The target was a DUF6881 domain-containing protein from Zooshikella ganghwensis, or possibly just one domain of it.

Target sequence: MNYIKARWLHSDKDYPYLIYSEFSEDRYETRKVEVFYNNEYGFASEYKHTAKTRLGLAPIPSIQELQSNPEFEVGILTKEQFENIWITAINQ

The binder was a nanobody, numbered here sequentially along its chain.

Starting sequence: QVQLVESGGGLVQAGGSLRLSCAASGFTSYPYYMYWYRQAPGKEREWVAAIDVIWAIAEYADSVKGRFTISRDNAKNTVYLQMNSLKPEDTAVYYCYVYDDDDYWGQGTQVTVSA

The two are predicted to dock like this:
């Protein structure tokens, strides 16, 4: 499993400003957390999702592709870092 | 009320260019994927292009690769289809489409490419 955090640099309240993604070796998401400007957490997995958040239907782009987009600041996470945000999102 | 509104269609000579827009409104959440389809007279509706709204990653039907470019402007909830090197076979009604628990289609915009 691979884990990333992306800060999405925008000011539109309808879009998340933080995205945390867990994805398999084929780069398909298995869990996701989105943080919105109102401090609302959205989450998605194979089994459950909140109203605004869905797993992606396409492979996650390479880190190089993501980092080349000036709209994003992207970093790699550990499994533990992802699990901490996941537990926060599902217990909100 | 959910709405998808296409614009930018018209008449153009072969080899010319057009830019289509699709403005989305009334959705409870933002659409994750936005699509362009087209339908020529007497033919089935066919997929043309798709964009992942988050990552701005585009995919294209083979018939339009290298000529068409899909892009998005999330501040306006708008997706664009830049069509270059147009051919008479690109003549069709172009539809914007979103799936979000249901199918949502725009009313379409006519593109006519004369020889």
């Amino acid at each position: 499993m691979n884990y990333i955090k992306a800060r999405w640099l925008h000011s539109d309240k309808d879009y998340p400003y933080l995205i945390y993604s867990e994805f398999s070796e084929d780069r398909y998401e298995t869990r996701k957390v989105e943080v919105f400007y109102n401090n609302e957490y959205g989450f998605a997995s194979e089994y459950k999702h909140t109203a605004k958040t869905r797993l992606g239907l396409a492979p996650i782009p390479s880190i190089q592709e993501l980092q080349s987009n000036p709209e994003f600041e992207v970093g790699i996470l550990t499994k533990e870092q992802f699990e901490n945000i996941w537990i926060t999102a599902i217990n909100q | 009320q959910v709405q998808l509104v296409e614009s930018g269609g018209g008449l153009v000579q072969a080899g010319g260019s057009l830019r289509l827009s699709c403005a989305a409104s009334g959705f409870t959440s933002y659409p994750y994927y936005m699509y362009w389809y087209r339908q020529a007279p007497g033919k089935e509706r066919e997929w043309v292009a798709a964009i992942d709204v988050i990552w701005a990653i585009a995919e294209y039907a083979d018939s339009v690769k290298g000529r068409f470019t899909i892009s998005r402007d999330n501040a306006k909830n708008t997706v664009y289809l830049q069509m270059n090197s147009l051919k008479p076979e690109d003549t069709a009604v172009y539809y914007c489409y979103v799936y979000d628990d249901d199918d949502y289609w725009g009313q379409g915009t006519q593109v006519t490419v004369s020889a």

The target's site combined strands carrying Trp8, Ile19 and Phe72, a helix carrying Leu66, and loops around Tyr15 and from Lys52 to Pro61. Every structure and outcome here was computed, and none was measured.

The first step swapped isoleucine 54 to alanine, isoleucine 57 to serine and glutamate 59 to valine, all in CDR2. Ile54 had touched the target's Trp8 and Phe72, Ile57 had touched its Pro61, and Glu59 had no lasting partner. The result was a large gain in predicted affinity, and this variant became the current lead. Ala54 kept the contact with Trp8, Ser57 stayed against Pro61, and Val59 reached the target's Leu57 and Ala58. Less bulk and a new nonpolar contact may have seated the loop better, though no swap could be credited individually.

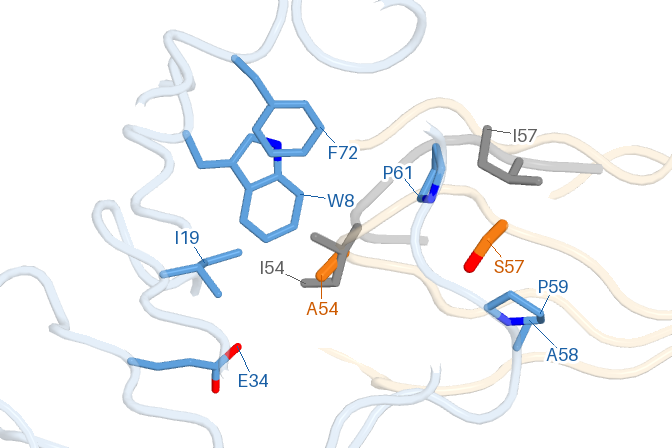
Isoleucine 54 to alanine and isoleucine 57 to serine near target Trp8, Pro61 and Phe72, with old side chains gray, new ones orange and target residues blue. Throughout, dashed lines are the polar contacts of just the one model drawn; some don't hold up in repeat predictions, and the text doesn't count them.

Next came tyrosine 30 to arginine and tyrosine 32 to phenylalanine in CDR1, with valine 53 to isoleucine in CDR2. On the target, Tyr30 had touched Tyr15 and Pro16 and hydrogen-bonded to Glu34, Tyr32 had hydrogen-bonded to Arg54, and Val53 had grazed Trp8 and Tyr15. Against the current lead, this was predicted to be a better binder, and all three swaps were kept. Arg30 formed a salt bridge with the target's Asp12, Phe32 lay along its Lys52, Thr53 and Arg54, and Ile53 rested on its Tyr15. Charge pairing and closer packing could both have helped.

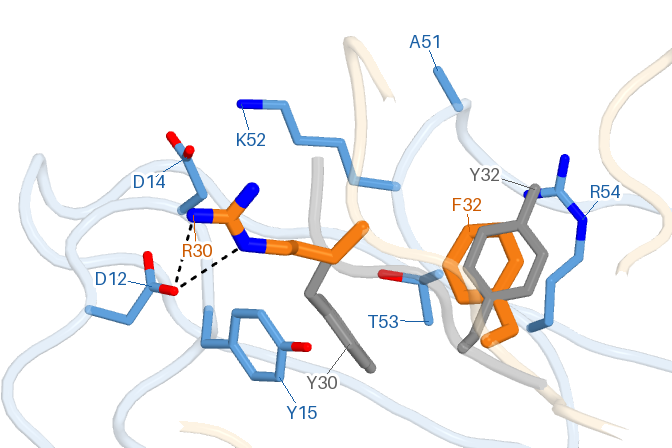
Tyrosine 30 to arginine and tyrosine 32 to phenylalanine near target Asp12, Tyr15 and Lys52 to Arg54.

The third step was alanine 58 to leucine, at a CDR2 position that only brushed the target's own Ala58. With leucine installed, the binder was expected to be far inferior. The new side chain found no stable partner, and binder Ala50 lost touch with target Leu57. The extra bulk may have shifted the loop, but the contacts did little to explain so large a drop.

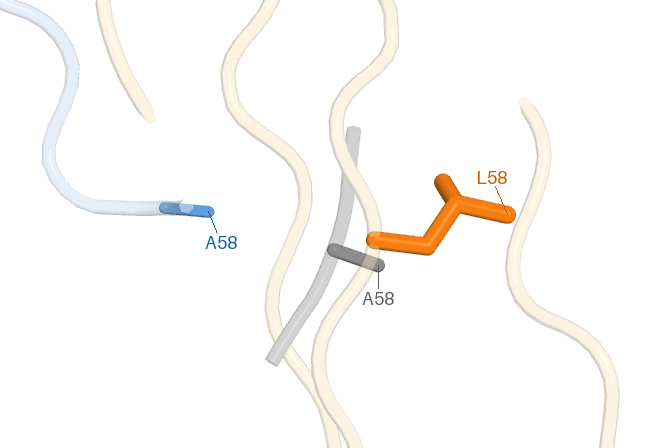
Alanine 58 to leucine beside the target's Ala58.

Phenylalanine 32 to leucine, alanine 50 to arginine and valine 59 to isoleucine followed. The old residues had touched the target's Lys52 to Arg54 stretch, Leu57 and Ala58, respectively. If I had to sum up the prediction, it would be "much worse". Arg50 hydrogen-bonded to the backbone of target Leu57, but Leu32 reached only Arg54 and Ile59 made just glancing contacts. The new bond perhaps could not repay the lost packing.

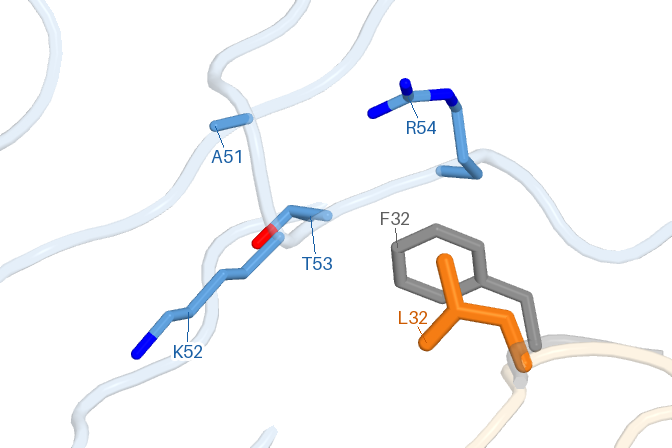
Phenylalanine 32 to leucine beside target Lys52, Thr53 and Arg54.

The fifth step combined tyrosine 35 to isoleucine in CDR1 with aspartate 52 to asparagine and alanine 54 to glycine in CDR2. Tyr35 had leaned on the target's Leu57, Asp52 had sat near its similarly charged Glu29, and Ala54 had touched its Trp8. Modelled binding deteriorated sharply. Ile35 still met Leu57, and Asn52 bonded to the target backbone at Leu57 and Ala58, but Gly54 only skimmed Trp8 and Phe72. Binder Tyr33 also lost a hydrogen bond to the target backbone, suggesting that the new bonds displaced an existing arrangement.

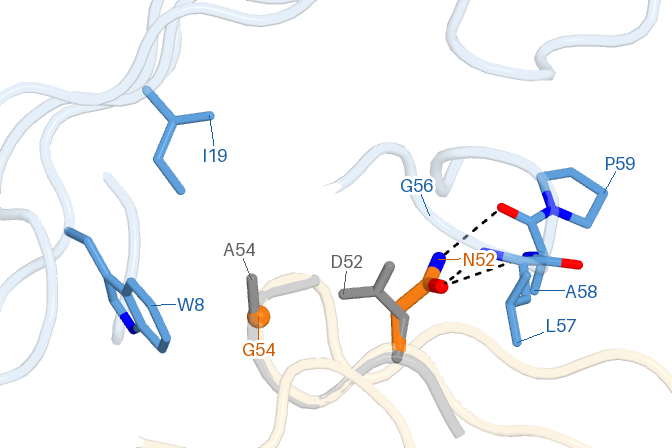
Aspartate 52 to asparagine and alanine 54 to glycine near target Trp8, Leu57 and Ala58.

Then came aspartate 52 to isoleucine, isoleucine 53 to phenylalanine and valine 59 to glutamate, at positions facing the target's Glu29, Tyr15 and Ala58, respectively. Predicted affinity took a large loss. No reliable bound structure emerged, so there were no contacts to explain it.

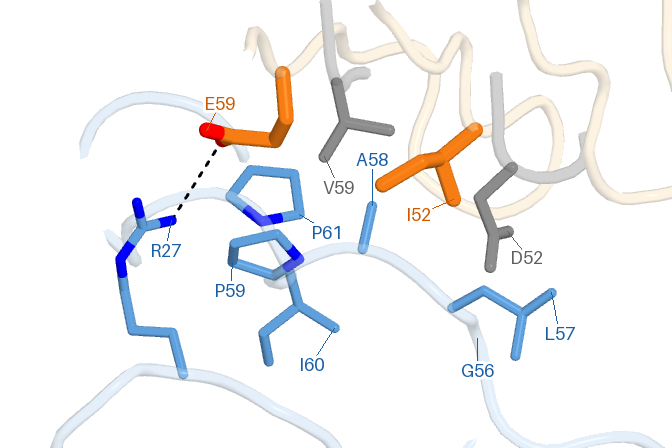
Valine 59 to glutamate and aspartate 52 to isoleucine near the target's Gly56 to Pro61 loop.

The seventh step swapped alanine 54 to proline, serine 57 to phenylalanine and alanine 58 to serine. The originals had touched the target's Trp8 and Pro61 and grazed its Ala58. Against the current lead, the variant was predicted to be a far poorer binder. Pro54 and Ser58 kept their partners, while Phe57 spread across the target's Ile60, Pro61 and Leu66. The contacts looked no worse, so the cost may have lain in the loop's shape, which proline restricts.

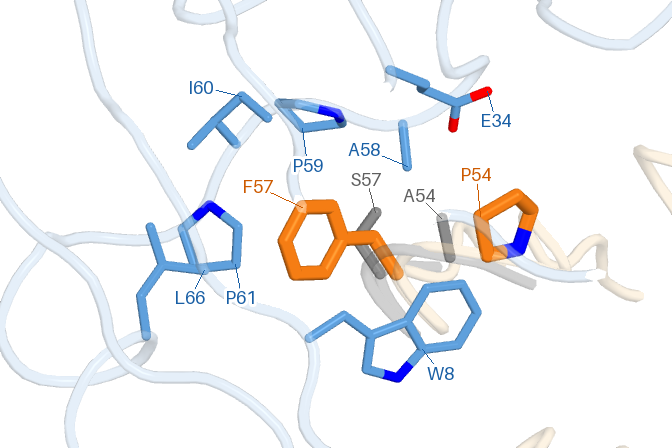
Serine 57 to phenylalanine and alanine 54 to proline near target Trp8, Ile60, Pro61 and Leu66.

Phenylalanine 32 to valine, tyrosine 33 to phenylalanine and valine 59 to leucine came next. On the target, Phe32 had covered Lys52 to Arg54, Tyr33 had bonded to the Leu55 backbone and touched Gly56 and Leu57, and Val59 had met Ala58. With these installed, the binder was expected to be inferior. Phe33 lost the hydrogen bond but added Arg54, and Leu59 added Leu57. Val32 retained only Arg54, as leucine had, hinting that this stretch suited a broad ring.

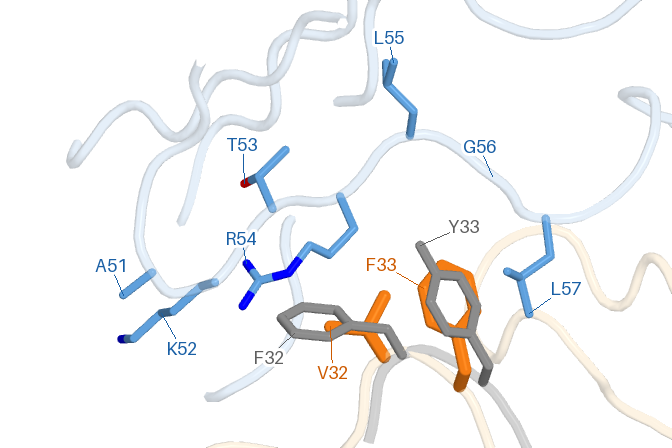
Tyrosine 33 to phenylalanine and phenylalanine 32 to valine along target Lys52 to Leu57.

The ninth step tried phenylalanine 32 to tyrosine, isoleucine 53 to proline and serine 57 to phenylalanine. These positions had rested against the target's Lys52 to Arg54 stretch, Tyr15 and Pro61. In brief, the forecast was much worse. The complex could not be modelled with confidence, leaving the cause open.

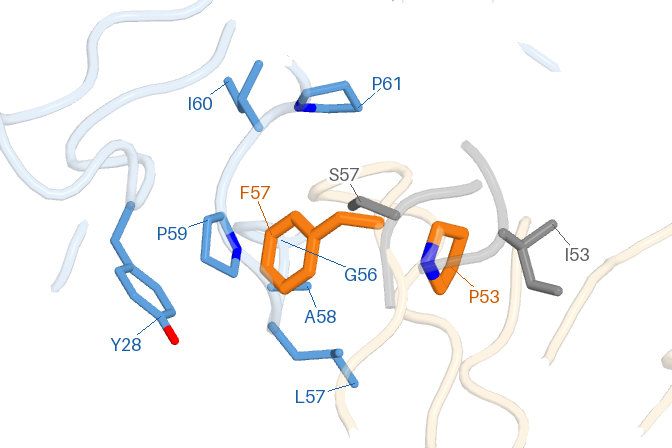
Serine 57 to phenylalanine and isoleucine 53 to proline, overlaid on the earlier design's pose near target Tyr28 and Gly56 to Pro61.

Arginine 30 to phenylalanine was then combined with alanine 50 to valine and alanine 58 to methionine. Arg30 had paired with the target's Asp12 and touched its Tyr15, while the alanines had met its Leu57 and brushed its Ala58. Computed binding fell steeply, again without a trustworthy structure. Losing the positive charge and enlarging two small residues were both possible causes.

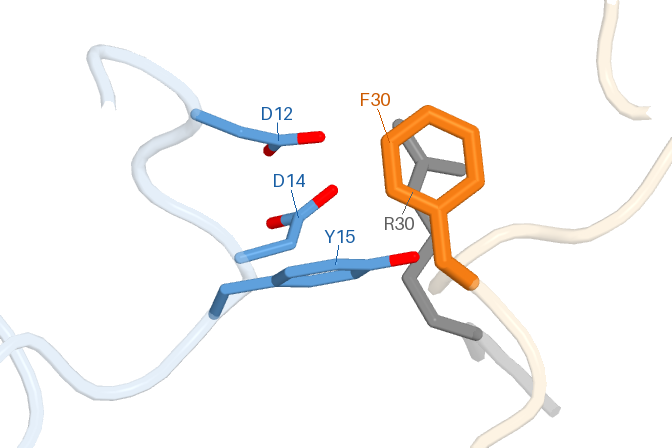
Arginine 30 to phenylalanine near target Asp12, Asp14 and Tyr15.

The eleventh step swapped arginine 30 to tyrosine, tryptophan 55 to methionine and serine 57 to methionine. Arg30 had engaged the target's Asp12 and Tyr15, and Ser57 its Pro61. Trp55, in CDR2, had nestled among the target's Ile4, Ala6, Ile19, Ile60, Pro61, Leu66 and Phe72, and hydrogen-bonded to Glu29. The variant showed a large loss of predicted affinity and no dependable binding position. Methionine has neither tryptophan's flat surface nor its hydrogen-bond donor, making that swap a suspect, though not a proven one.

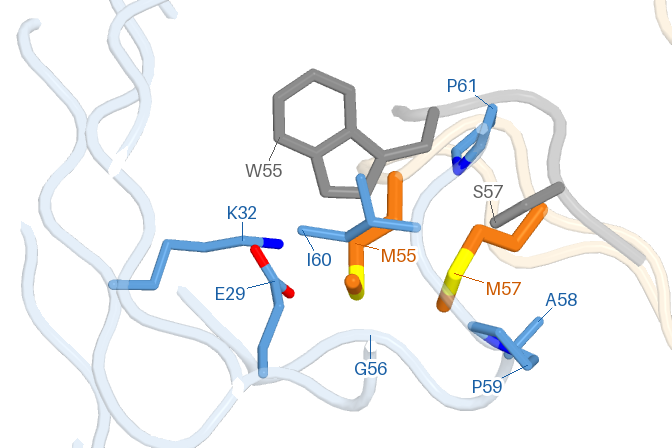
Tryptophan 55 to methionine and serine 57 to methionine, overlaid on the earlier design's pose near target Glu29, Ile60 and Pro61.

Tyrosine 33 to phenylalanine was next tested alone, removing the hydroxyl from a residue that had bonded to the backbone of target Leu55. Against the current lead, binding was predicted to be about the same, and tyrosine stayed. The ring still touched the target's Gly56 and Leu57 and added Arg54, so the hydrogen bond seemed dispensable. That pointed to positions 32 or 59 for the eighth step's loss.

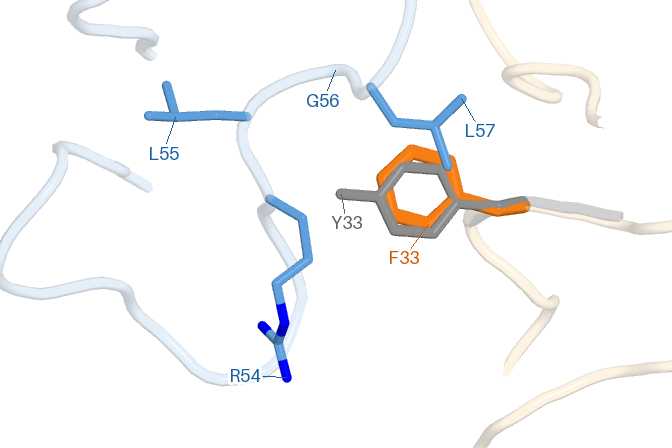
Tyrosine 33 to phenylalanine beside target Arg54 to Leu57.

The thirteenth step was tyrosine 35 to phenylalanine, on the ring lying against target Leu57. With it installed, the binder was expected to be roughly equivalent, and the swap was not kept. Phe35 made the same contact, suggesting that the hydroxyl contributed little.

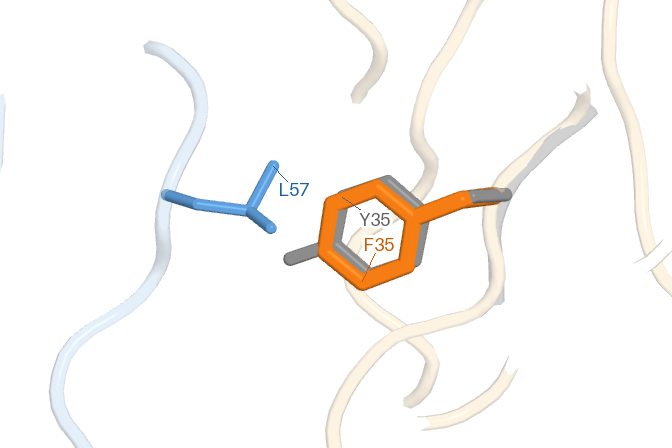
Tyrosine 35 to phenylalanine beside target Leu57.

Proline 31 to isoleucine changed a CDR1 residue that had no consistent contact with the target. In a word, the prediction was "better", and this variant became the current lead. The backbone of Ile31 hydrogen-bonded to the target's Tyr15. Next door, binder Arg30 gained a contact with target Asp14 and a bond to the Lys52 backbone, while framework Lys76 reached target Trp8. Proline lacks a backbone NH and restricts the chain, so replacing it probably let the loop settle into these interactions.

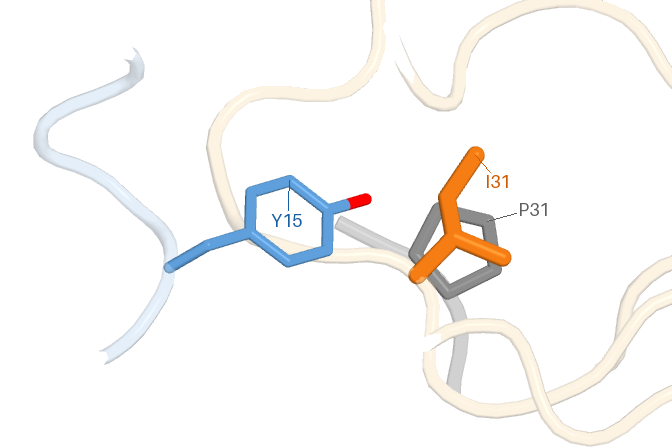
Proline 31 to isoleucine beside target Tyr15.

The fifteenth step swapped tyrosine 35 to threonine, alanine 54 to arginine and serine 57 to glycine, at positions touching the target's Leu57, Trp8 and Pro61. Modelled binding deteriorated greatly. Thr35 lost its partner and Gly57 made only light contact. The binder's new Arg54 paired with target Glu34 but also came close to the positive Lys32. Meanwhile binder Arg30 lost its own salt bridge to Glu34, and Ile31 lost its backbone bond, so the two arginines may have competed for one spot.

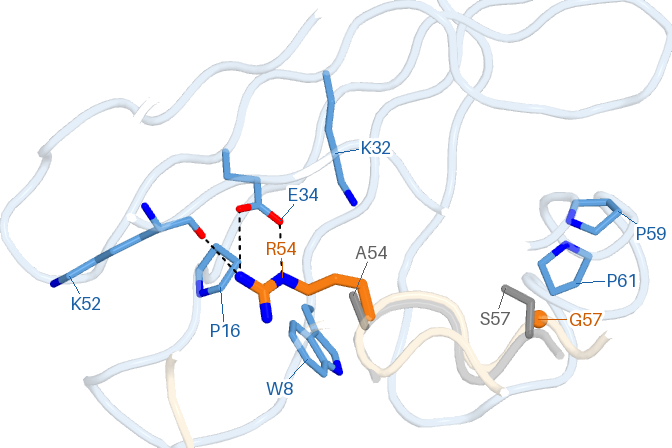
Alanine 54 to arginine and serine 57 to glycine near target Trp8, Lys32, Glu34 and Pro61.

Tyrosine 33 to phenylalanine then returned on the updated lead, where Tyr33 still bonded to the target's Leu55 backbone and touched Gly56 and Leu57. Predicted affinity came out about level, and tyrosine remained. The ring again added target Arg54, which perhaps offset the missing bond.

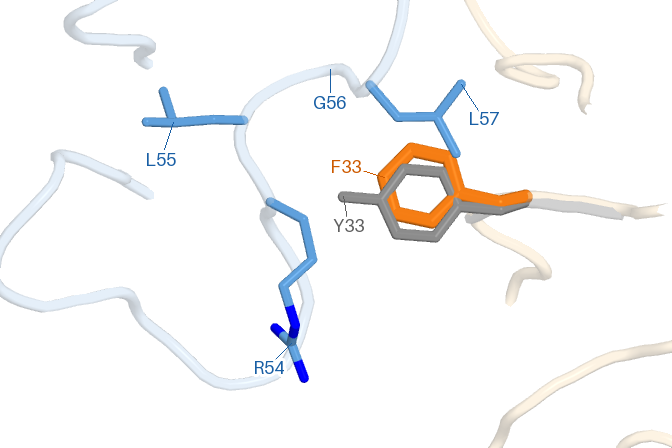
Tyrosine 33 to phenylalanine along the target's Arg54 to Leu57 stretch.

The seventeenth step isolated aspartate 52 to asparagine, neutralizing the charge near the target's Glu29. Against the current lead, this was predicted to be a far poorer binder. Asn52 merely grazed target Gly56, binder Tyr33 moved its backbone bond from Leu55 to Leu57, and binder Tyr35 lost Leu57. Despite the apparent repulsion, aspartate may have helped organize its neighbors. This swap could also account for much of the fifth step's loss.

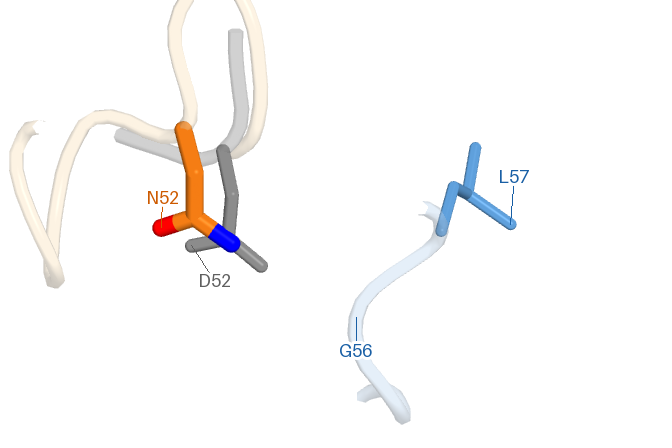
Aspartate 52 to asparagine near target Gly56 and Leu57.

Alanine 54 to isoleucine restored the starting residue at a position where alanine touched only target Trp8. With it installed, the binder was expected to be inferior. Ile54 reached the target's Trp8, Pro16, Ile19 and Phe72, so lost packing was not the explanation. The branched side chain may have crowded the site, which would fit alanine having contributed to the first step's gain.

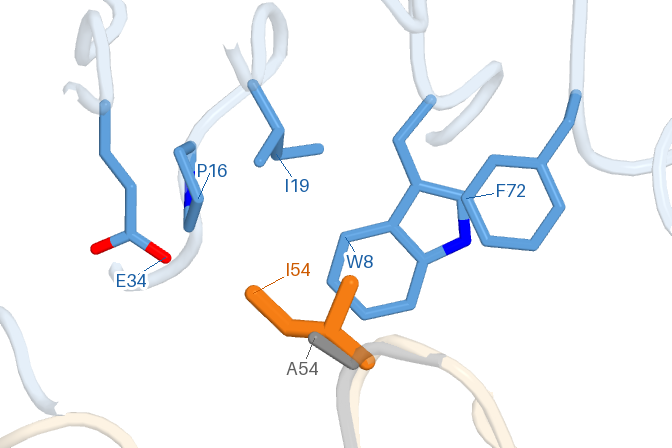
Alanine 54 to isoleucine among target Trp8, Pro16, Ile19 and Phe72.

The best design overall came from the fourteenth step, with a confidently modelled interface and far better predicted binding than the start. It carried Arg30, Ile31, Phe32, Ile53, Ala54, Ser57 and Val59 from the first, second and fourteenth steps.

Final sequence: QVQLVESGGGLVQAGGSLRLSCAASGFTSRIFYMYWYRQAPGKEREWVAAIDIAWASAVYADSVKGRFTISRDNAKNTVYLQMNSLKPEDTAVYYCYVYDDDDYWGQGTQVTVSA

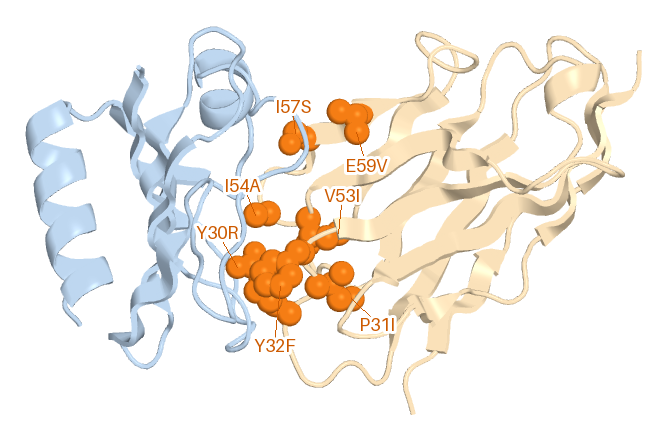
The final complex, with the target pale blue, the binder pale orange and side chains that differ from the start as orange spheres.

For this target, the predictions favored a large aromatic anchor, binder Trp55, in the nonpolar patch around the target's Ile19, Ile60, Leu66 and Phe72. Nearby they favored binder Ala54 against Trp8, Ile53 against Tyr15, Ser57 against Pro61 and Val59 against the target's Ala58. In CDR1 they favored a positive Arg30, finally paired with target Glu34, isoleucine over proline at 31, and rings at 32, 33 and 35 along the target's Lys52 to Leu57 loop. The hydroxyls at 33 and 35 each looked optional. In the framework, Arg72 paired with target Glu71, and Lys76 lay against target Trp8, His10 and Tyr15.

The clearest swaps to avoid were those that lowered predicted binding on their own: asparagine for binder Asp52, isoleucine for Ala54 and leucine for Ala58. Shrinking Phe32, enlarging Ser57 and replacing Arg30 or Trp55 also fared poorly, though only in combinations. Overall, the predictions favored keeping the small residues around the tryptophan small, even where a larger one would touch more of the target.